Client: The target is an XRE family transcriptional regulator from Bacillota.

Target sequence: MYLNKEKIKELMQVKAGGNYHEFARQLRIDVAQLHRVLNTQAKAGPKLLGCFMRYCQDNGLDFKQYIFLEEPLHVCNSSQTTVLDTGTEGK

Starting antibody Fv, numbered sequentially along each chain: VH: EVQLQQSGPELVKPGASVKMSCKASGYTFTSYELNWVKQSHGKSLEWIGRIVPSKGLTFYNQKFKGKATLTVDKSSRTAHMELRSLTSADSALYFCVRFNFDDSPETDYWGQGTTVTVSS VL: DILLTQSPAILSVSPGERVSFSCRASQSLDKLLHWYQQRTNGSPRLVIKYANELVSGIPSRFSGSGSGTDFTLSINSVESEDIADYYCQQDSNAPKTFGGGTKLEIK

Predicted structure:
């Protein structure tokens, strides 16, 4: 499970004006941890994921919109084309 | 290696507009946001805004809304900033930046800067 | 906007001395404060991230401390290559803001 960082940053803009401190307060998580998972290769731990899931519930948001089940790949956007982040197991 | 190559110096008159470029290489252009930073005489630094190249989505410092417009051309891996209605206060060094907080490689990527001089 | 106040404006020290740079925030940043070095005619480069984490490739004589509103960058034995301007930068609240800088001089 991987965070869709771009979509979560869009959510942060809408809900917190792009303020990491305010969004971390709403999520009830550490601000440096939030910044790391959105701006580095650091993975979200169970505590952050649990807090974000509860936040989505409390705000009527669909948690599944903000995650990938598999590691995202570099993809070219094209209408009607499946994103490669659901790759097929080889052989 | 990551490189951000900025366009050359601009000498412009008050009231005009200027459009500068930042060409990216050495990484997947659409995977990282680009930021723009102004450095004024006296070396103060101000964040202008950022652009997400995959969608062209922009976020501005309110101080620069209406002054700066950020765009990207994905096919040429180039970001642009246009400054309009120039005054002497816009004379500065302008950087494009890909901030990087990862441990390896652990460095920000800054362009060399574009100098804008607004002469009366 | 979050105001970052750096003091002093100029630090003038002898080689080998310990020096400390101060950055004070107008409100709590927790640890979301970064330090940049800018040499003459150069671009800024990150030296400390998240208040106290040394960036890879930066000499171990550099360190950072603080949380909340008061932050310190330290060089425990200044070398001539450390002559530069030093800026703190916060990424806690939009817009990102920088301090006014402190110039390090070696006598």

Consultant: Every structure here, and every gain, loss or tie, is computed rather than measured.

Client: What happens to affinity with heavy-chain S31→K plus light-chain E53→D and D91→Y?

Consultant: Predicted affinity falls sharply, and no reliable pose emerges. In the baseline, light-chain D91 hydrogen-bonds to and rests against target H35, light-chain E53 forms a salt bridge with target R36, and heavy-chain S31 has no steady contact. A bulky tyrosine may not fit beside the histidine, but this variant cannot separate the mutations.

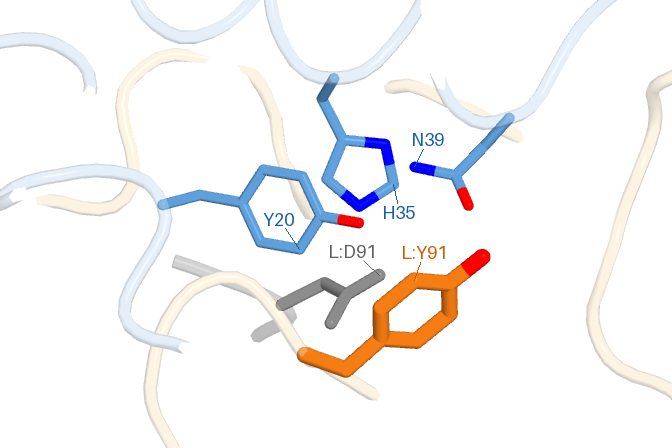
Light-chain D91→Y near target Y20, H35 and N39, with the old side chain gray, the new one orange and target residues blue. In every panel, a dashed line is a polar contact in that particular model; the text follows the consensus of the predictions, so the two can differ.

Client: Which binds more tightly, light-chain Y50→I or the baseline?

Consultant: The baseline, by prediction. Tyrosine hydrogen-bonds to target H35 and lies against both H35 and R36. Isoleucine keeps only the H35 packing, in a shifted pose, so the hydroxyl and broad ring probably matter.

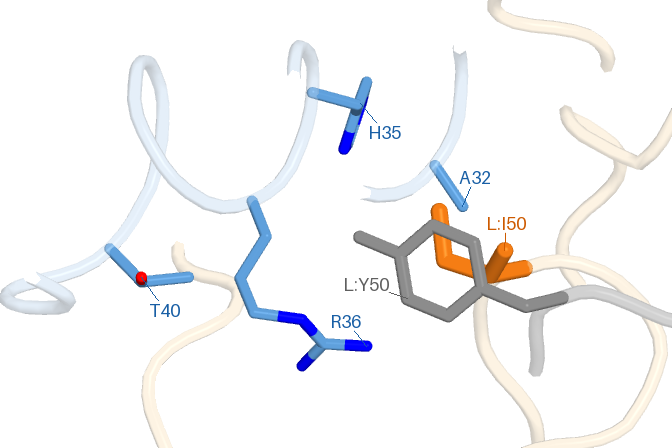
Light-chain Y50→I beside target A32, H35, R36 and T40.

Client: Would light-chain L29→W make the complex more or less stable?

Consultant: About equally stable, as modelled. Leucine only grazes target V31, and tryptophan finds no lasting contact as the pose moves. The starting design remains the baseline.

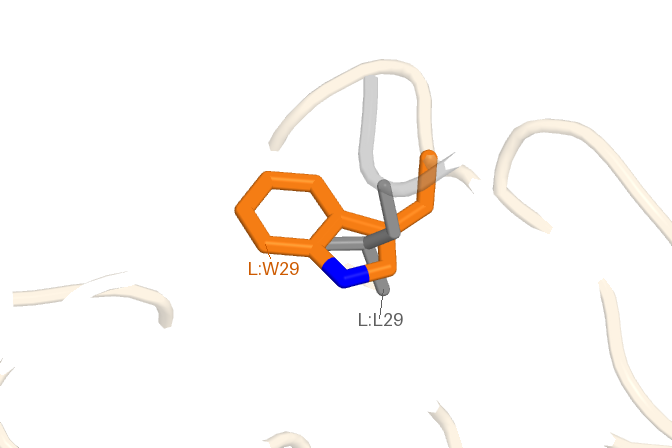
Light-chain L29→W, with no target residue near enough to draw.

Client: True or false: heavy-chain T28→G with light-chain Y50→Q and D91→T changes binding very little.

Consultant: False; predicted binding deteriorates badly, leaving no dependable pose. Heavy-chain T28 has no steady contact to lose, but both original light-chain residues hydrogen-bond to target H35. Disturbing that pair is a likely cause, though neither is isolated here.

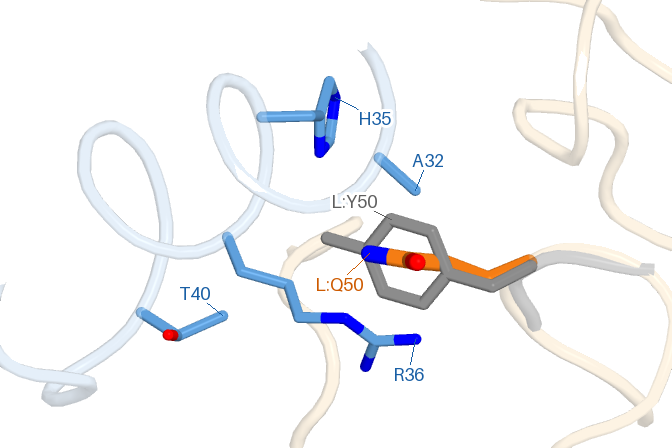
Light-chain Y50→Q laid onto the baseline pose, near target A32, H35, R36 and T40.

Client: Does heavy-chain L57→R strengthen binding?

Consultant: No, computed binding stays about the same. Arginine keeps leucine's packing against target E10 and adds salt bridges to target E6 and E10. The cost of pulling those charges from water may cancel the benefit. Leucine stays.

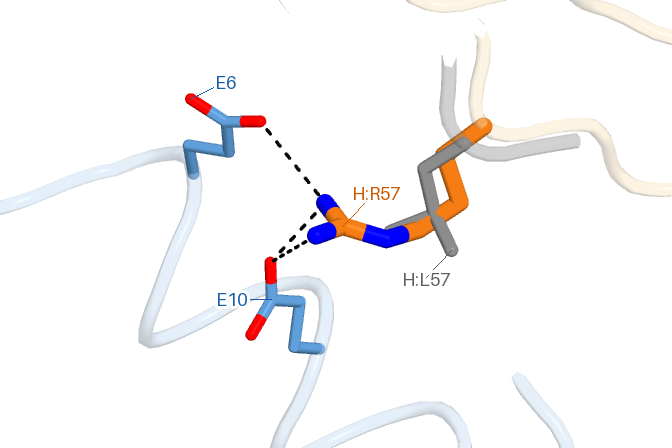
Heavy-chain L57→R beside target E6 and E10.

Client: Explain what heavy-chain F101→S with light-chain N93→F and A94→S does.

Consultant: It enhances predicted binding and becomes the baseline. Heavy-chain 101 trades packing against target H35 for a backbone-to-backbone hydrogen bond with target N39. Light-chain 93 moves from target N19 to H21, a plausible partner for an aromatic ring. Light-chain 94 gives up packing on target G18 and a backbone hydrogen bond to N19, and now just brushes that loop.

As the pose shifts, heavy-chain D102 gains a salt bridge to target K5 and rearranges its hydrogen bonding with target Q41. Heavy-chain E106 meets target T40, while heavy-chain E33 loses its bridge to target K9. No single mutation can take the credit.

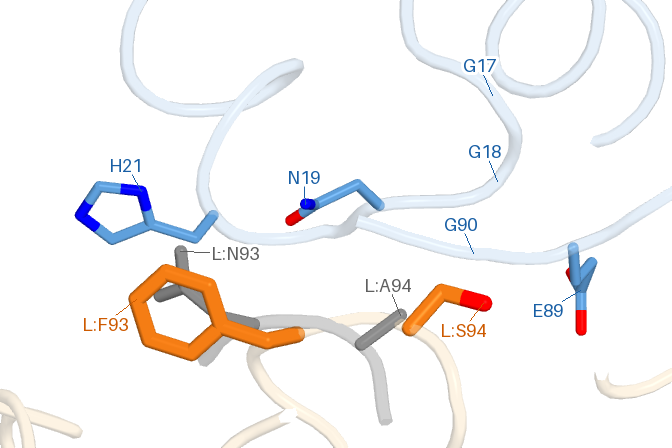
Light-chain A94→S and N93→F near target G17, G18, N19 and H21.

Client: What happens to affinity with light-chain E53→D alone?

Consultant: Predicted affinity holds steady. The pose adjusts and the shorter acid still pairs with target R36, suggesting this mutation is not the first variant's main problem. The baseline keeps glutamate.

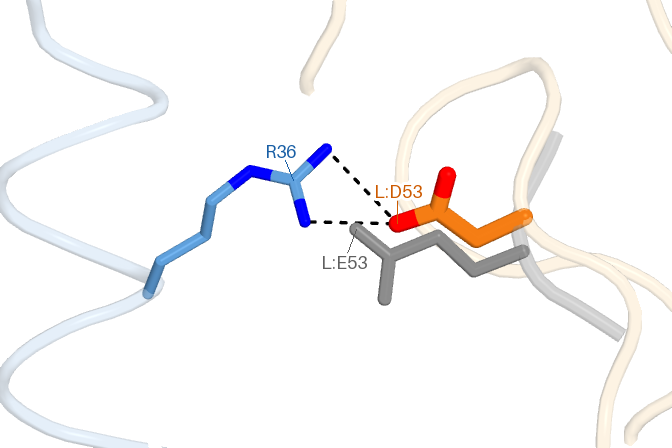
Light-chain E53→D beside target R36.

Client: Compare light-chain E53→I with the baseline: which binds more tightly?

Consultant: The baseline, by a wide predicted margin. The salt bridge disappears, the pose moves, and isoleucine scarcely reaches target R36. Since aspartate is tolerated, negative charge appears to matter more than length.

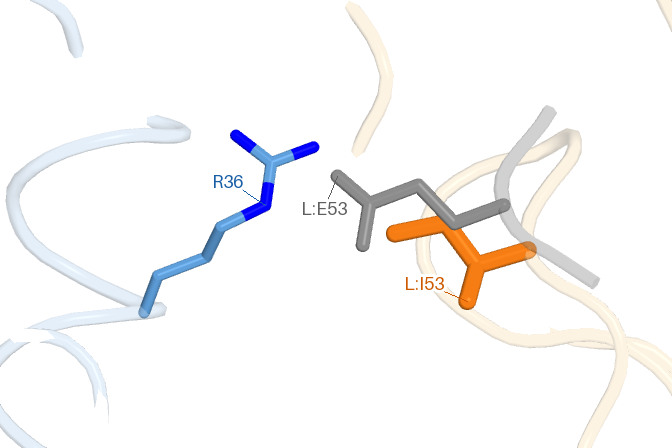
Light-chain E53→I beside target R36.

Client: With heavy-chain L57→H, would the complex be more or less stable?

Consultant: Its expected stability is about equal, so leucine stays. Leucine has no steady contact in this baseline, and histidine makes none. The pose shifts and light-chain D30 loses its packing against target V31, at little apparent cost.

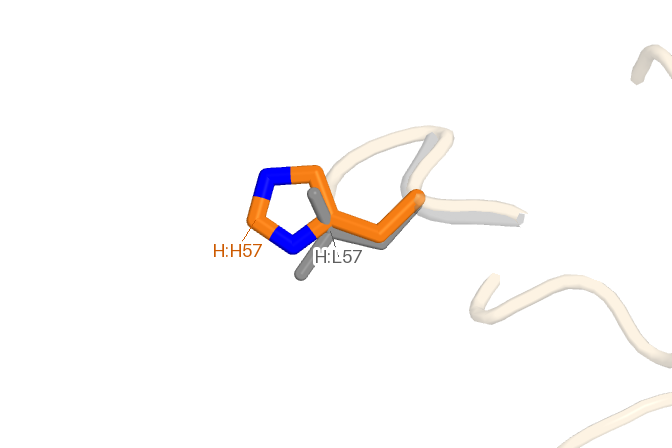
Heavy-chain L57→H, with the old binder laid onto the new pose and no target residue near enough to draw.

Client: True or false: heavy-chain D103→L with light-chain Y50→H and S92→G makes little difference.

Consultant: False; modelled binding deteriorates greatly. Light-chain H50 keeps the hydrogen bond to target H35 and the packing on H35 and R36, but loses target T40. Light-chain 92 keeps its backbone bond to target Y20 and loses the one to H21, perhaps because glycine loosens the loop. Heavy-chain 103 skims target Q41 either way.

In the altered pose, light-chain D91 leaves target Y20 and light-chain F93 picks up target N19. The blame cannot be assigned to one mutation.

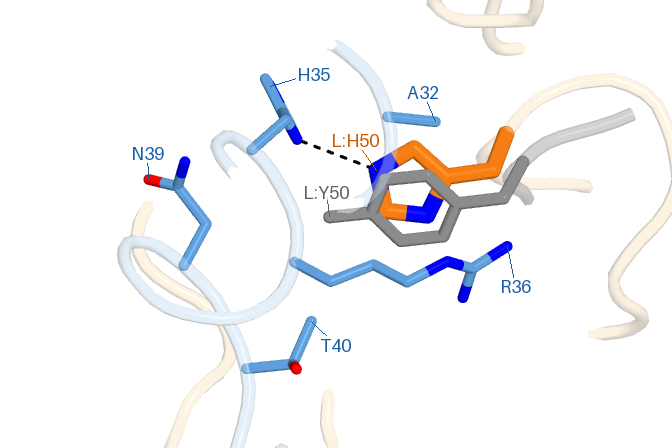
Light-chain Y50→H among target A32, H35, R36, N39 and T40.

Client: Does light-chain L32→I strengthen binding?

Consultant: Yes, it is predicted to, and it joins the baseline. Both side chains sit against target V31, A32 and H35, so the contacts alone do not explain the gain. The pose shifts, and isoleucine's branching may fit this helix surface better.

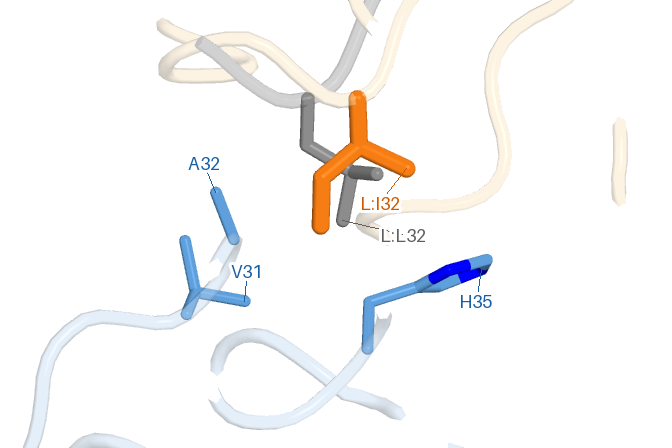
Light-chain L32→I beside target V31, A32 and H35.

Client: Explain what heavy-chain S31→D does to binding.

Consultant: It leaves computed binding essentially unchanged and is not kept. Serine grazes target H74, while aspartate has no steady partner. Target Q41 exchanges a hydrogen bond from heavy-chain S104 for one from the backbone of heavy-chain D103.

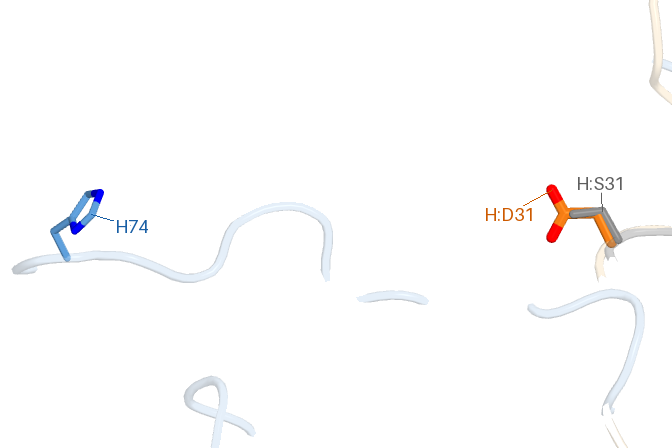
Heavy-chain S31→D near target H74.

Client: What happens to affinity when heavy-chain S101→L goes in?

Consultant: It holds steady in the predictions, so serine stays. By now serine only brushes target N39 and T40; leucine does likewise and also skims H35.

The pose shifts, with changes that may offset each other. Heavy-chain E33 regains target K9, light-chain S94 meets target G18, and heavy-chain D102 bonds to the backbone of target Q41 but loses K5. Hydrogen bonds from heavy-chain R50 to target Q13 and from heavy-chain N100 to target N39 also go.

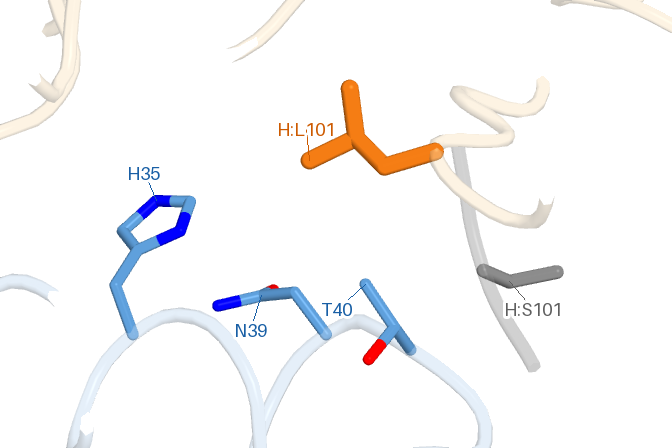
Heavy-chain S101→L near target H35, N39 and T40, with the old binder laid onto the new pose.

Client: Which binds more tightly, heavy-chain N100→F or the baseline?

Consultant: The variant, as modelled, and it becomes the baseline. Asparagine's hydrogen bond to the backbone of target N39 gives way to packing against target T40. Covering threonine's methyl group may be worth more than a bond that water can replace.

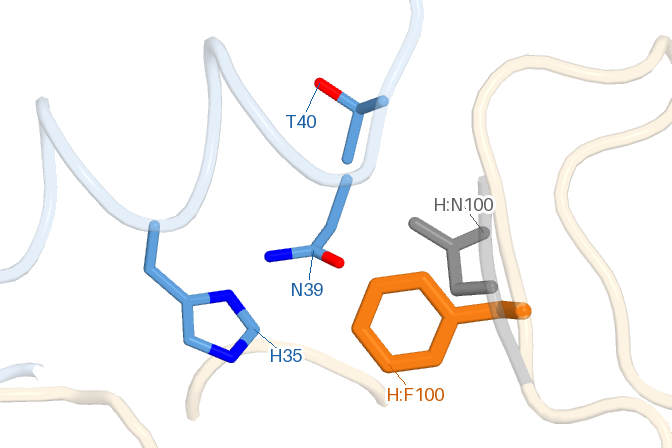
Heavy-chain N100→F near target H35, N39 and T40.

Client: Would heavy-chain F59→L and D102→K with light-chain E53→D make the complex more or less stable?

Consultant: About equally stable, by prediction, so the baseline stands. Heavy-chain L59 still lies against target Q13, and light-chain D53 still pairs with target R36. Heavy-chain 102 loses its salt bridge to target K5 and its contacts with N39, T40 and Q41, merely resting against K5. Heavy-chain E106 also loses its packing on target Q41.

New contacts may compensate: heavy-chain L57 and the backbone of heavy-chain T58 engage target Q13, and light-chain S94 meets target N19.

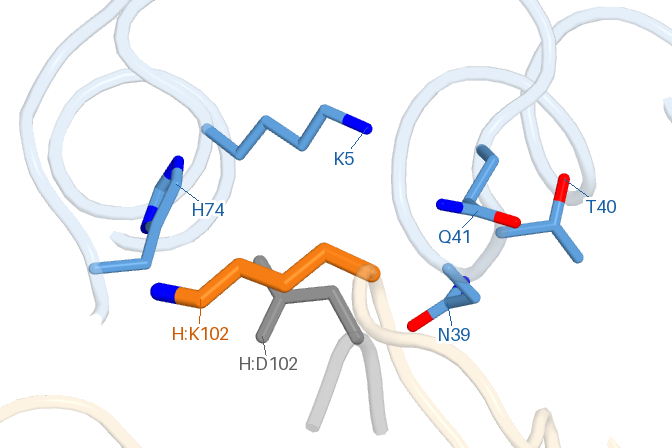
Heavy-chain D102→K near target K5, N39, T40, Q41 and H74.

Client: Which design is best overall?

Consultant: The one carrying heavy-chain N100→F and F101→S with light-chain L32→I, N93→F and A94→S. Its predicted binding is far better than the start's, and its interface is confidently modelled.

Final sequence: VH: EVQLQQSGPELVKPGASVKMSCKASGYTFTSYELNWVKQSHGKSLEWIGRIVPSKGLTFYNQKFKGKATLTVDKSSRTAHMELRSLTSADSALYFCVRFFSDDSPETDYWGQGTTVTVSS VL: DILLTQSPAILSVSPGERVSFSCRASQSLDKILHWYQQRTNGSPRLVIKYANELVSGIPSRFSGSGSGTDFTLSINSVESEDIADYYCQQDSFSPKTFGGGTKLEIK

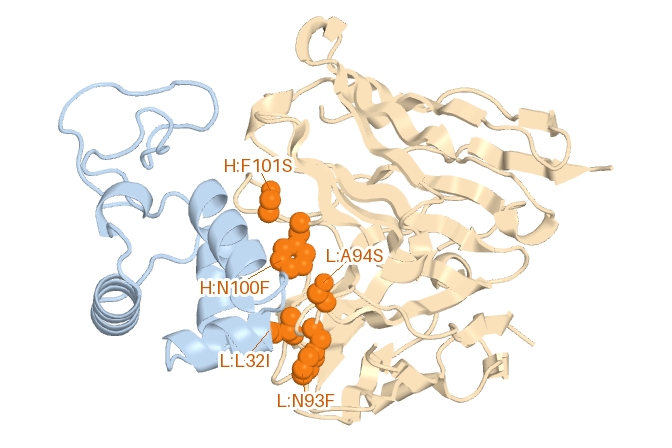
The whole final complex, target pale blue and binder pale orange, with side chains that differ from the start as orange spheres.

Client: What does this target want from a binder?

Consultant: The predictions favor a light chain that grips the target helix from V31 to R36: isoleucine at 32, tyrosine at 50, either acid at 53 and probably aspartate at 91. Light-chain S92 bonds through its backbone to target Y20 and H21, with light-chain F93 against H21, though the evidence for 91 to 93 comes only from combined mutations.

On the heavy chain, they favor phenylalanine at 100 against target T40, while 101 accepts serine or leucine. Heavy-chain R50, S54 and K55 offer polar partners to target Q13, E6 and E10, but remain untested. Extra charge at heavy-chain 31 or 57, or bulk at light-chain 29, brings no expected gain.

Above all, the predictions argue against replacing light-chain Y50, removing the acid facing target R36 and, less certainly, disturbing light-chain D91 or S92.